The target is a nucleotidyltransferase family protein from an uncultured Brevundimonas species, possibly a single domain of it.

Target sequence: MMMFEDDRGRLLQIAEWIDRLEDGFASRSELADEVIWWRLSRIELCCDRLSRSYRAQHPEIAALSLPTLEQVLNEPPPPVAVAAELARRAIDTFAPLLTSLPPPPPMRAPRPKPGSRHDDVATKLRKLEPHLREQGITALYVFGSVARQEDEPESDIDLTFEVSSEAEGTFGLRDRSRIAEELARALGAKVDLVEWGSFRDDVRERVGCDMLRIFGQLRA

Starting binder, an 85-residue minibinder: MDDDVDVYADIEFPDDDDSRVVYTLEVERGGEVRTLRETFNLEIKGDEEEKLFALMRKLFRLAKGLNSRVLYVSYRGGFIRIPLR

Structure prediction before any mutation:
């Protein structure tokens, strides 16, 4: 699974789900029909992570009214004809967007400008270092649009981290989720907190080129 | 607030056995009052997507049965937050 840091990456994940939707039309099982609805919810999750600017430029995405994951897990699926019609509309809506992808982000970001959101985020996070180290975090870096100074005022803040060897066995999803929520409150934006070791090698190389160090040193 | 239950599931698909799903479940009640952390191995048939869908339904029903506030799911580096209340 690719770790997404920008609209291009999120659209590429949508493309994978679009391909699976097309494959699902050939299926004849009852599970395949429910799988269509499930796949639409996976597209919805990706859409929820697109930048506000991109979504504003492409109001046709919201007009699809894709099911949320909660709806798919909690409610019976609609008749197959309804699910197939929505899947068809989704395929048609994304086809031109996928041929006109946003350009890949630059491999090296310019130096931070004083007073920028980039600088403000870095300052706030550095003040939190003692607290984060008490939680077992030994290194923290900003990556993605904020690190590249390509963010919008309410863009998600992408962070990567490592934990001490002592914490590795006990630092789990609950801890990661709690810290992400704490940081979101402190920073005024959604925070994605991704463990450094979970990146694929190609993503790690790209992220590493434009990261902003907050504290500590990541290991490969 | 004090009786809030959060459920956390970290899902793995073992590289050496595509018939199995491994997940680690944590249940937090009343903040830090009580936490259950256990690892499970399940045999679920189908391709990876079918296995994930079946497991997500299982976890959703478990979280609903606990009257949970939220279900958090992680797999393959991804993270999904599913509010229940």

The site on the target is mostly helical. One stretch presents Glu34, Trp38, Arg39 and Arg42, another runs from Leu69 to Asn74, and a third from Leu173 to Glu181. The binder meets it mainly with its first helix and several strands.

Every complex here is a computed model, and every binding outcome is a prediction, not a measurement. Each design mutates the best binder so far, called the reference. Mutations always refer to the binder.

## Design 1

Does Phe60Leu retain, exceed or fall short of the reference's predicted binding?

Result: It falls short. Phe60, on the binder's first helix, rests against target Leu73 and Asn74. With leucine, no reliable complex emerges, suggesting that this patch needs a broad aromatic face.

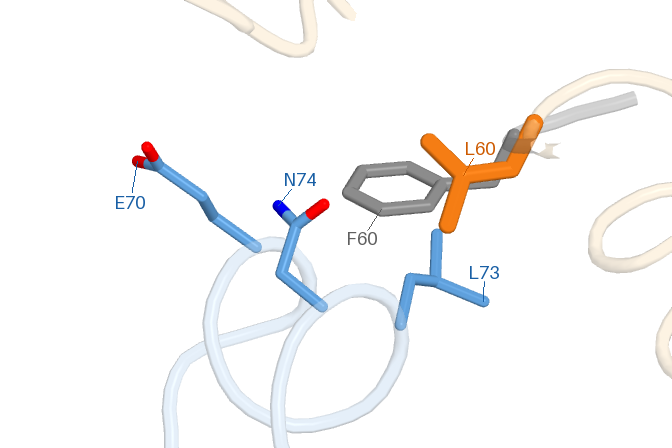
Phe60Leu beside target Glu70, Leu73 and Asn74, with the old side chain gray, the new one orange and target residues blue. Dashes in these pictures mark polar contacts in a single prediction; the discussion ignores those that don't recur across predictions.

## Design 2

What happens to predicted affinity when Gly78Asp is introduced?

Result: It rises. Gly78, on the binder's fifth strand, only grazes target Met1. Aspartate packs against Met1 and forms a salt bridge with target Arg42, a charge pairing that probably explains the gain. This becomes the reference.

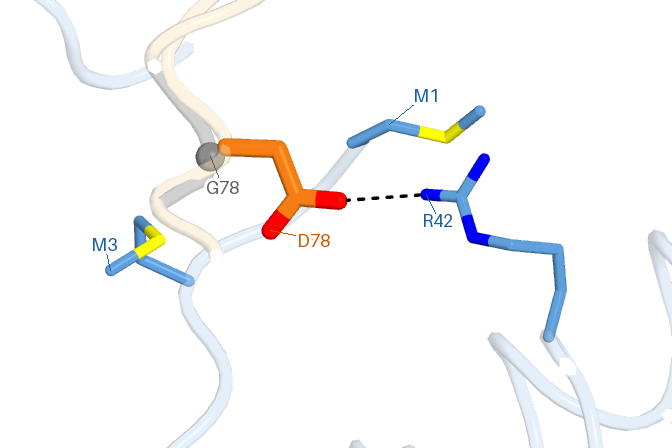
Gly78Asp near target Met1, Met3 and Arg42.

## Design 3

Does Glu28Leu + Phe60Leu + Arg69Met + Asp78Ser gain or lose predicted affinity?

Result: It loses a great deal, and its placement is uncertain. The mutations remove the charges behind three salt bridges, from binder Glu28, Arg69 and Asp78 to target Arg174, Glu181 and Arg42 respectively. They also remove the ring at 60, so blame cannot be apportioned.

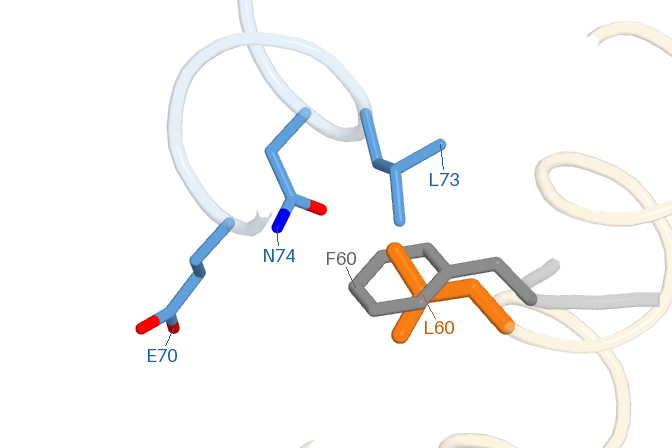
Phe60Leu near target Glu70, Leu73 and Asn74.

## Design 4

Would Asp78Glu + Ile80Leu + Ile82Val be preferred over the reference?

Result: Yes, it is predicted to bind better. Along the fifth strand, Glu78 keeps the bridge to target Arg42, though the Met1 contact goes. Leu80 packs against target Leu69, which isoleucine only brushed, and Val82 adds target Glu70 and Leu73 to its Leu69 contact. Closer nonpolar packing plausibly helps, and all three mutations carry forward.

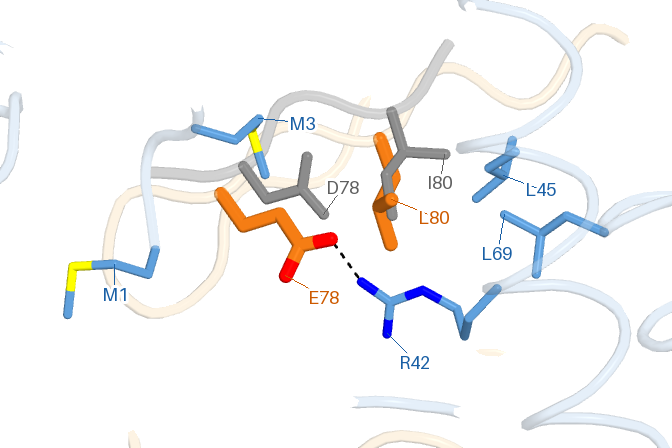
Asp78Glu + Ile80Leu near target Arg42, Leu45 and Leu69.

## Design 5

Is the binder worse after Phe79Gln + Val82Gln?

Result: Yes, it is predicted to bind far worse. Binder Phe79 lies against target Leu173 and Arg176, and Val82 against Leu69, Glu70 and Leu73. The glutamine variant finds no dependable fit, perhaps because polar amides cover these leucines poorly.

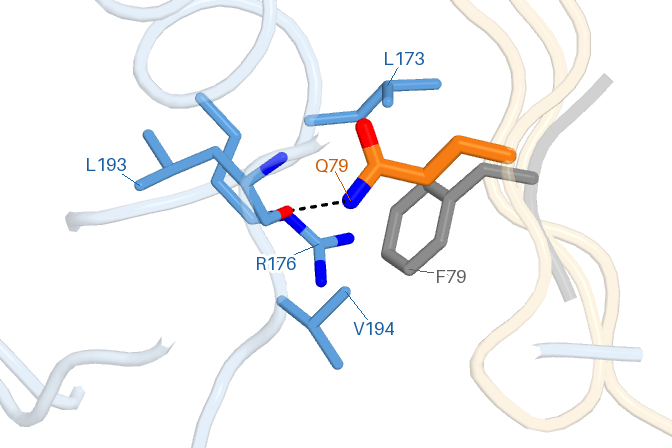
Phe79Gln near target Leu173, Arg176, Leu193 and Val194.

## Design 6

Does Glu49Lys + Leu52Val + Lys64Arg retain, exceed or fall short of the reference's predicted binding?

Result: It falls far short, with no convincing complex. On the binder's helix, Glu49 hydrogen-bonds to target Trp38 and pairs with Arg39, Leu52 packs on Trp38, and Lys64 hydrogen-bonds to Asn74. Placing lysine beside an arginine is the likeliest problem, although it is not tested alone.

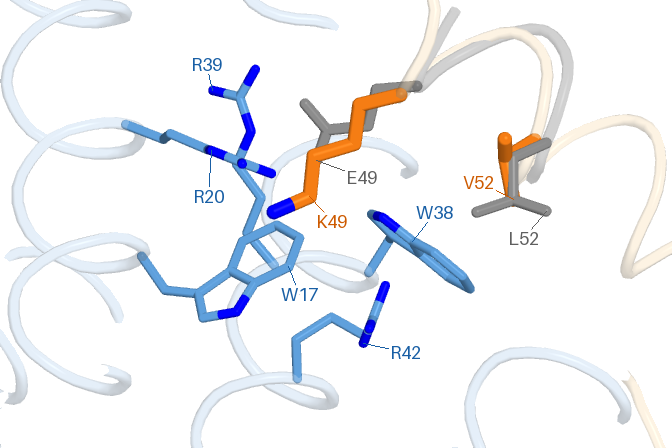
Glu49Lys + Leu52Val laid onto the reference pose, near target Arg20, Trp38 and Arg39.

## Design 7

What happens to predicted affinity with Asp6Arg + Phe60Tyr?

Result: It holds about steady. On the first strand, Arg6 bridges to target Glu181, where aspartate had no lasting contact. Tyr60 still covers target Leu73 and Asn74 but leaves Glu70. Binder Arg57 gains hydrogen bonds to the target backbone, while Glu28 loses its bridge to target Arg174. These changes may cancel, and the reference stays.

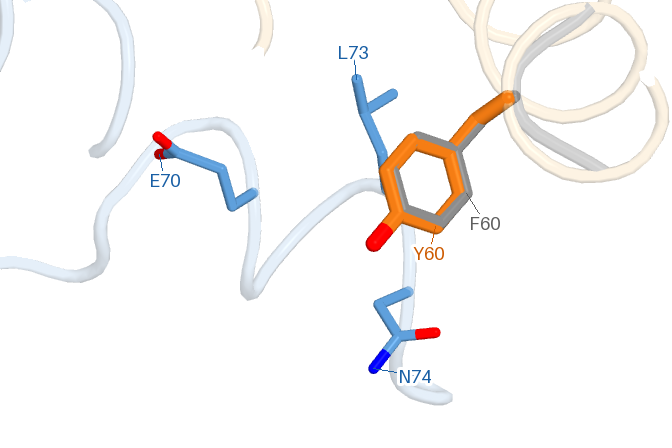
Phe60Tyr near target Glu70, Leu73 and Asn74.

## Design 8

Does Phe60Leu + Glu78Phe + Phe79Ile gain or lose predicted affinity?

Result: It loses heavily and cannot be placed with confidence. Gone are the acid facing target Arg42 and the rings against target Leu73 and Leu173. Phe60Leu already hurts alone, so the cost of the other two is unclear.

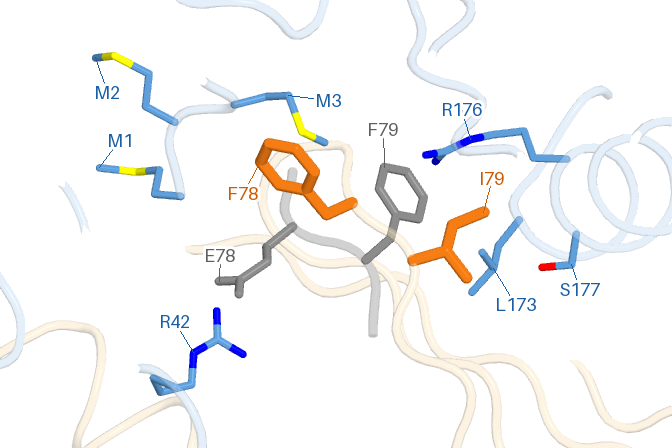
Glu78Phe + Phe79Ile near target Arg42, Leu173 and Arg176.

## Design 9

Would Tyr75Ala be preferred over the reference?

Result: No, the two are predicted to bind about equally. In this comparison neither side chain at 75, on the fourth strand, touches the target consistently, which may be why the ring is dispensable. Binder Phe79 picks up target Ser177 without evident benefit. Tyr75 stays.

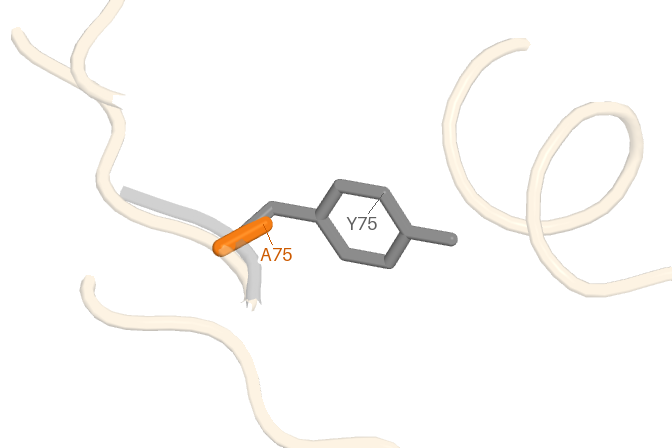
Tyr75Ala, with no target residue close enough to draw.

## Design 10

Is the binder worse after Ala9Asp + Glu49Lys + Glu50Asp + Val73Ala?

Result: Yes, predicted binding is far worse, and the pose is unresolved. Binder Ala9 and Val73 only skim target Leu173, as Glu50 does target Val35. Glu49 has the substantial contacts, with target Trp38 and Arg39, so its charge reversal is again the suspect. Disrupted folding could also contribute.

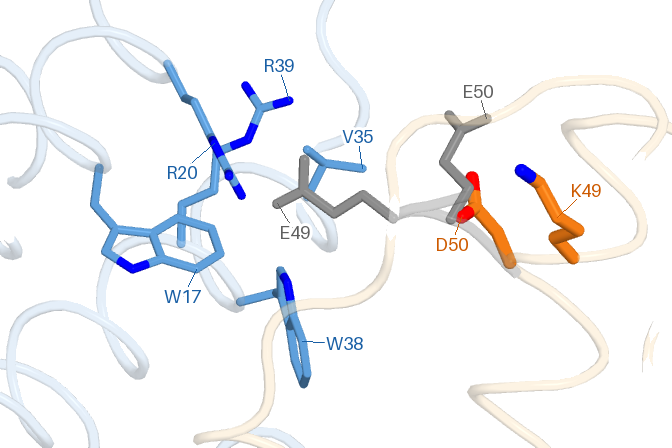
Glu49Lys + Glu50Asp laid onto the reference pose, near target Val35, Trp38 and Arg39.

## Design 11

Does Asp10Glu + Gly46Ala retain, exceed or fall short of the reference's predicted binding?

Result: It exceeds it. Asp10, on the first strand, hardly reaches target Leu173. Glutamate, one carbon longer, packs against that residue and hydrogen-bonds to its backbone. Loop position 46 makes no regular contact before or after, though alanine could stiffen the loop. Both mutations enter the reference.

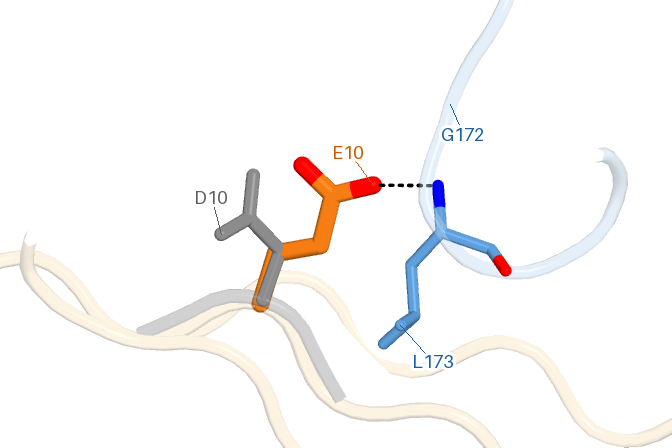
Asp10Glu near target Gly172 and Leu173.

## Design 12

What happens to predicted affinity when Asp6Arg + Phe60Tyr is introduced into this new reference?

Result: It is essentially unchanged. Tyr60 keeps target Leu73 and Asn74 and adds Glu70. Arg6 pairs with target Glu181 but sits near the like charge of target Arg185. Binder Arg81 loses its own Glu181 bridge, and binder Arg57 and Leu80 lose packing contacts. Neither mutation is kept.

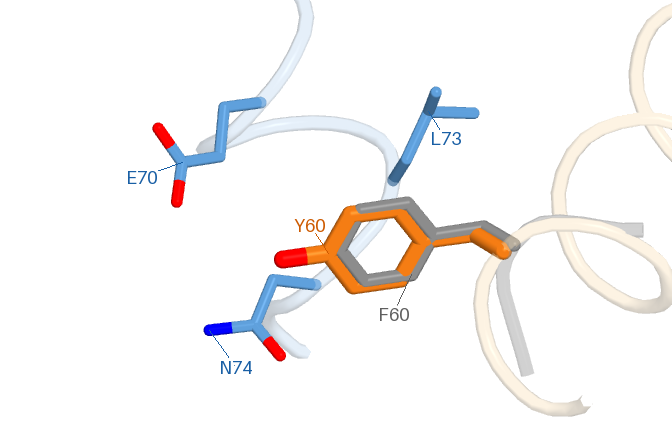
Phe60Tyr alongside target Glu70, Leu73 and Asn74.

## Design 13

Does Asp6Arg alone gain or lose predicted affinity?

Result: Neither; it is roughly conserved. Once more, Arg6 reaches target Glu181 close to Arg185, and binder Arg81 lets go of Glu181. One salt bridge seems simply to replace another, and the reference stands.

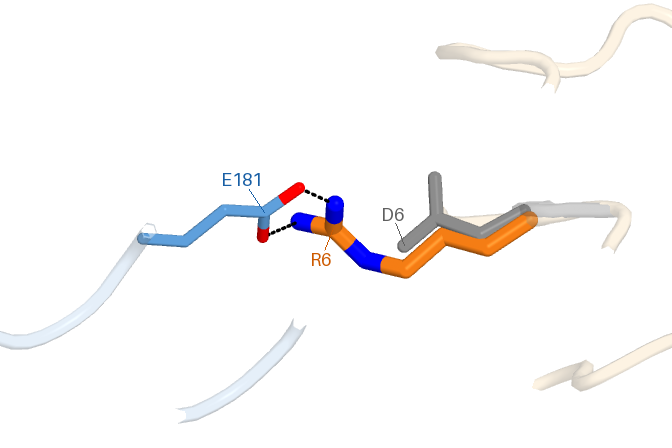
Asp6Arg near target Glu181.

## Design 14

Would Val22Asn + Phe53Tyr + Lys58His + Phe60Tyr be preferred over the reference?

Result: Yes, it is predicted to bind better. On the helix, Tyr53 keeps phenylalanine's packing against target Glu34 and Trp38, gives up Val72 and Leu73, and adds a hydrogen bond to Glu34. Tyr60 preserves its position's contacts, binder Glu50 leaves target Val35, and positions 22 and 58 remain without stable contacts. The new hydrogen bond is a plausible cause, but all four mutations arrive, and carry forward, together.

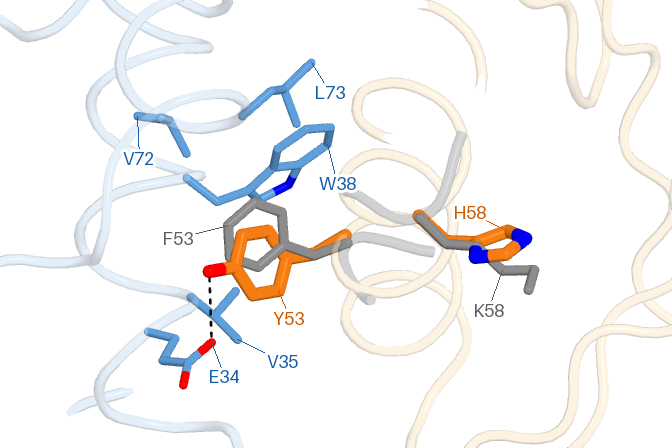
Phe53Tyr + Lys58His with target Glu34, Trp38, Val72 and Leu73.

## Design 15

Is the binder worse after Leu52Tyr + Tyr60Phe + Phe79Val?

Result: No, it is predicted to bind about the same. Tyr52 packs on target Trp38 as leucine does, Phe60 adds target Glu70, and Val79 keeps target Leu173 but loses Arg176. Binder Glu28 gains a bridge to target Arg174, while Tyr75 loses a hydrogen bond to target Arg42. The main nonpolar contacts survive, which may explain the tie. The reference is unchanged.

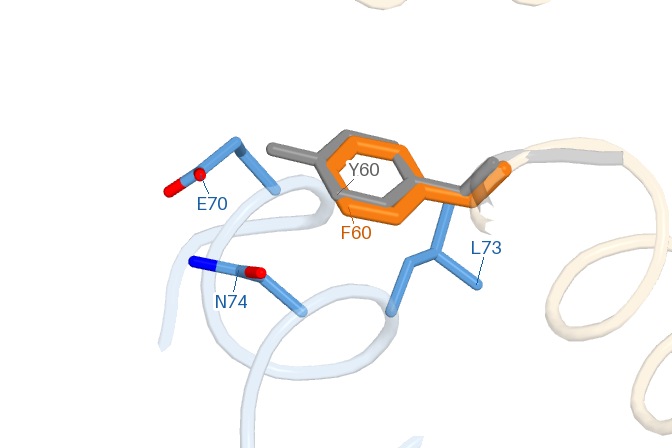
Tyr60Phe near target Glu70, Leu73 and Asn74.

## Design 16

Does Tyr53Thr retain, exceed or fall short of the reference's predicted binding?

Result: It falls far short. Threonine still touches target Glu34 and Trp38, but the hydrogen bond to Glu34 disappears, as does binder Glu49's to Trp38. Phenylalanine serves here without a hydroxyl, so losing the large ring probably matters most.

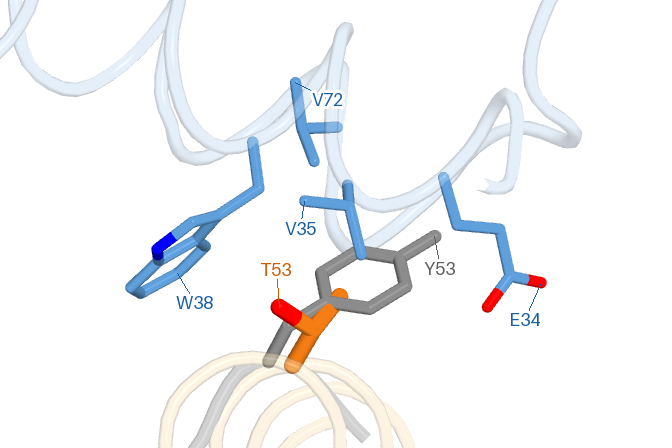
Tyr53Thr near target Glu34, Val35, Trp38 and Val72.

## The final binder

Design 14 is the best overall and is predicted to bind far better than the start, with a confidently modelled interface. It carries Asp10Glu + Val22Asn + Gly46Ala + Phe53Tyr + Lys58His + Phe60Tyr + Gly78Glu + Ile80Leu + Ile82Val.

Final sequence: MDDDVDVYAEIEFPDDDDSRVNYTLEVERGGEVRTLRETFNLEIKADEEEKLYALMRHLYRLAKGLNSRVLYVSYRGEFLRVPLR

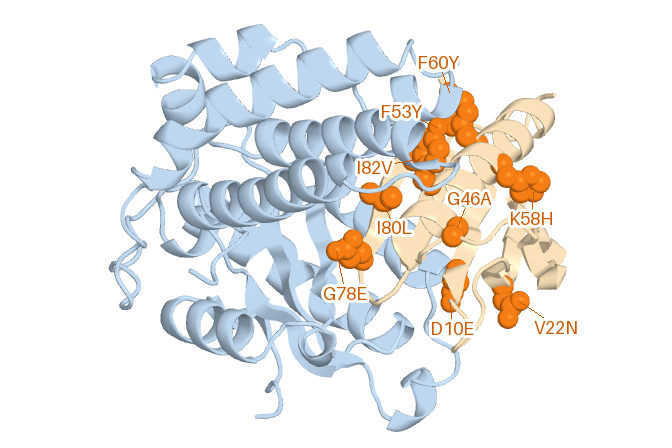
The final complex, with the target pale blue, the binder pale orange and side chains that differ from the start as orange spheres.

So what does this target want? On the binder's helix, the predictions favor aromatic rings at two positions: 53, ideally perhaps tyrosine, against target Glu34 and Trp38, and 60, either phenylalanine or tyrosine, against target Leu73 and Asn74. They favor an acid at 78 for target Arg42 and, on evidence from combined mutations, glutamate at 49 for target Arg39 and Trp38.

Combined mutations likewise point to glutamate at 10 reaching the backbone of target Leu173, and to nonpolar side chains at 79 against Leu173 and at 80 and 82 against target Leu69. Position 52 appears to accept leucine or tyrosine beside target Trp38.

The predictions argue against shrinking the rings at 53 or 60, reversing the charge at 49, or making 79 and 82 polar together. Another arginine aimed at target Glu181, which binder Arg69 and Arg81 already engage, offers no predicted gain.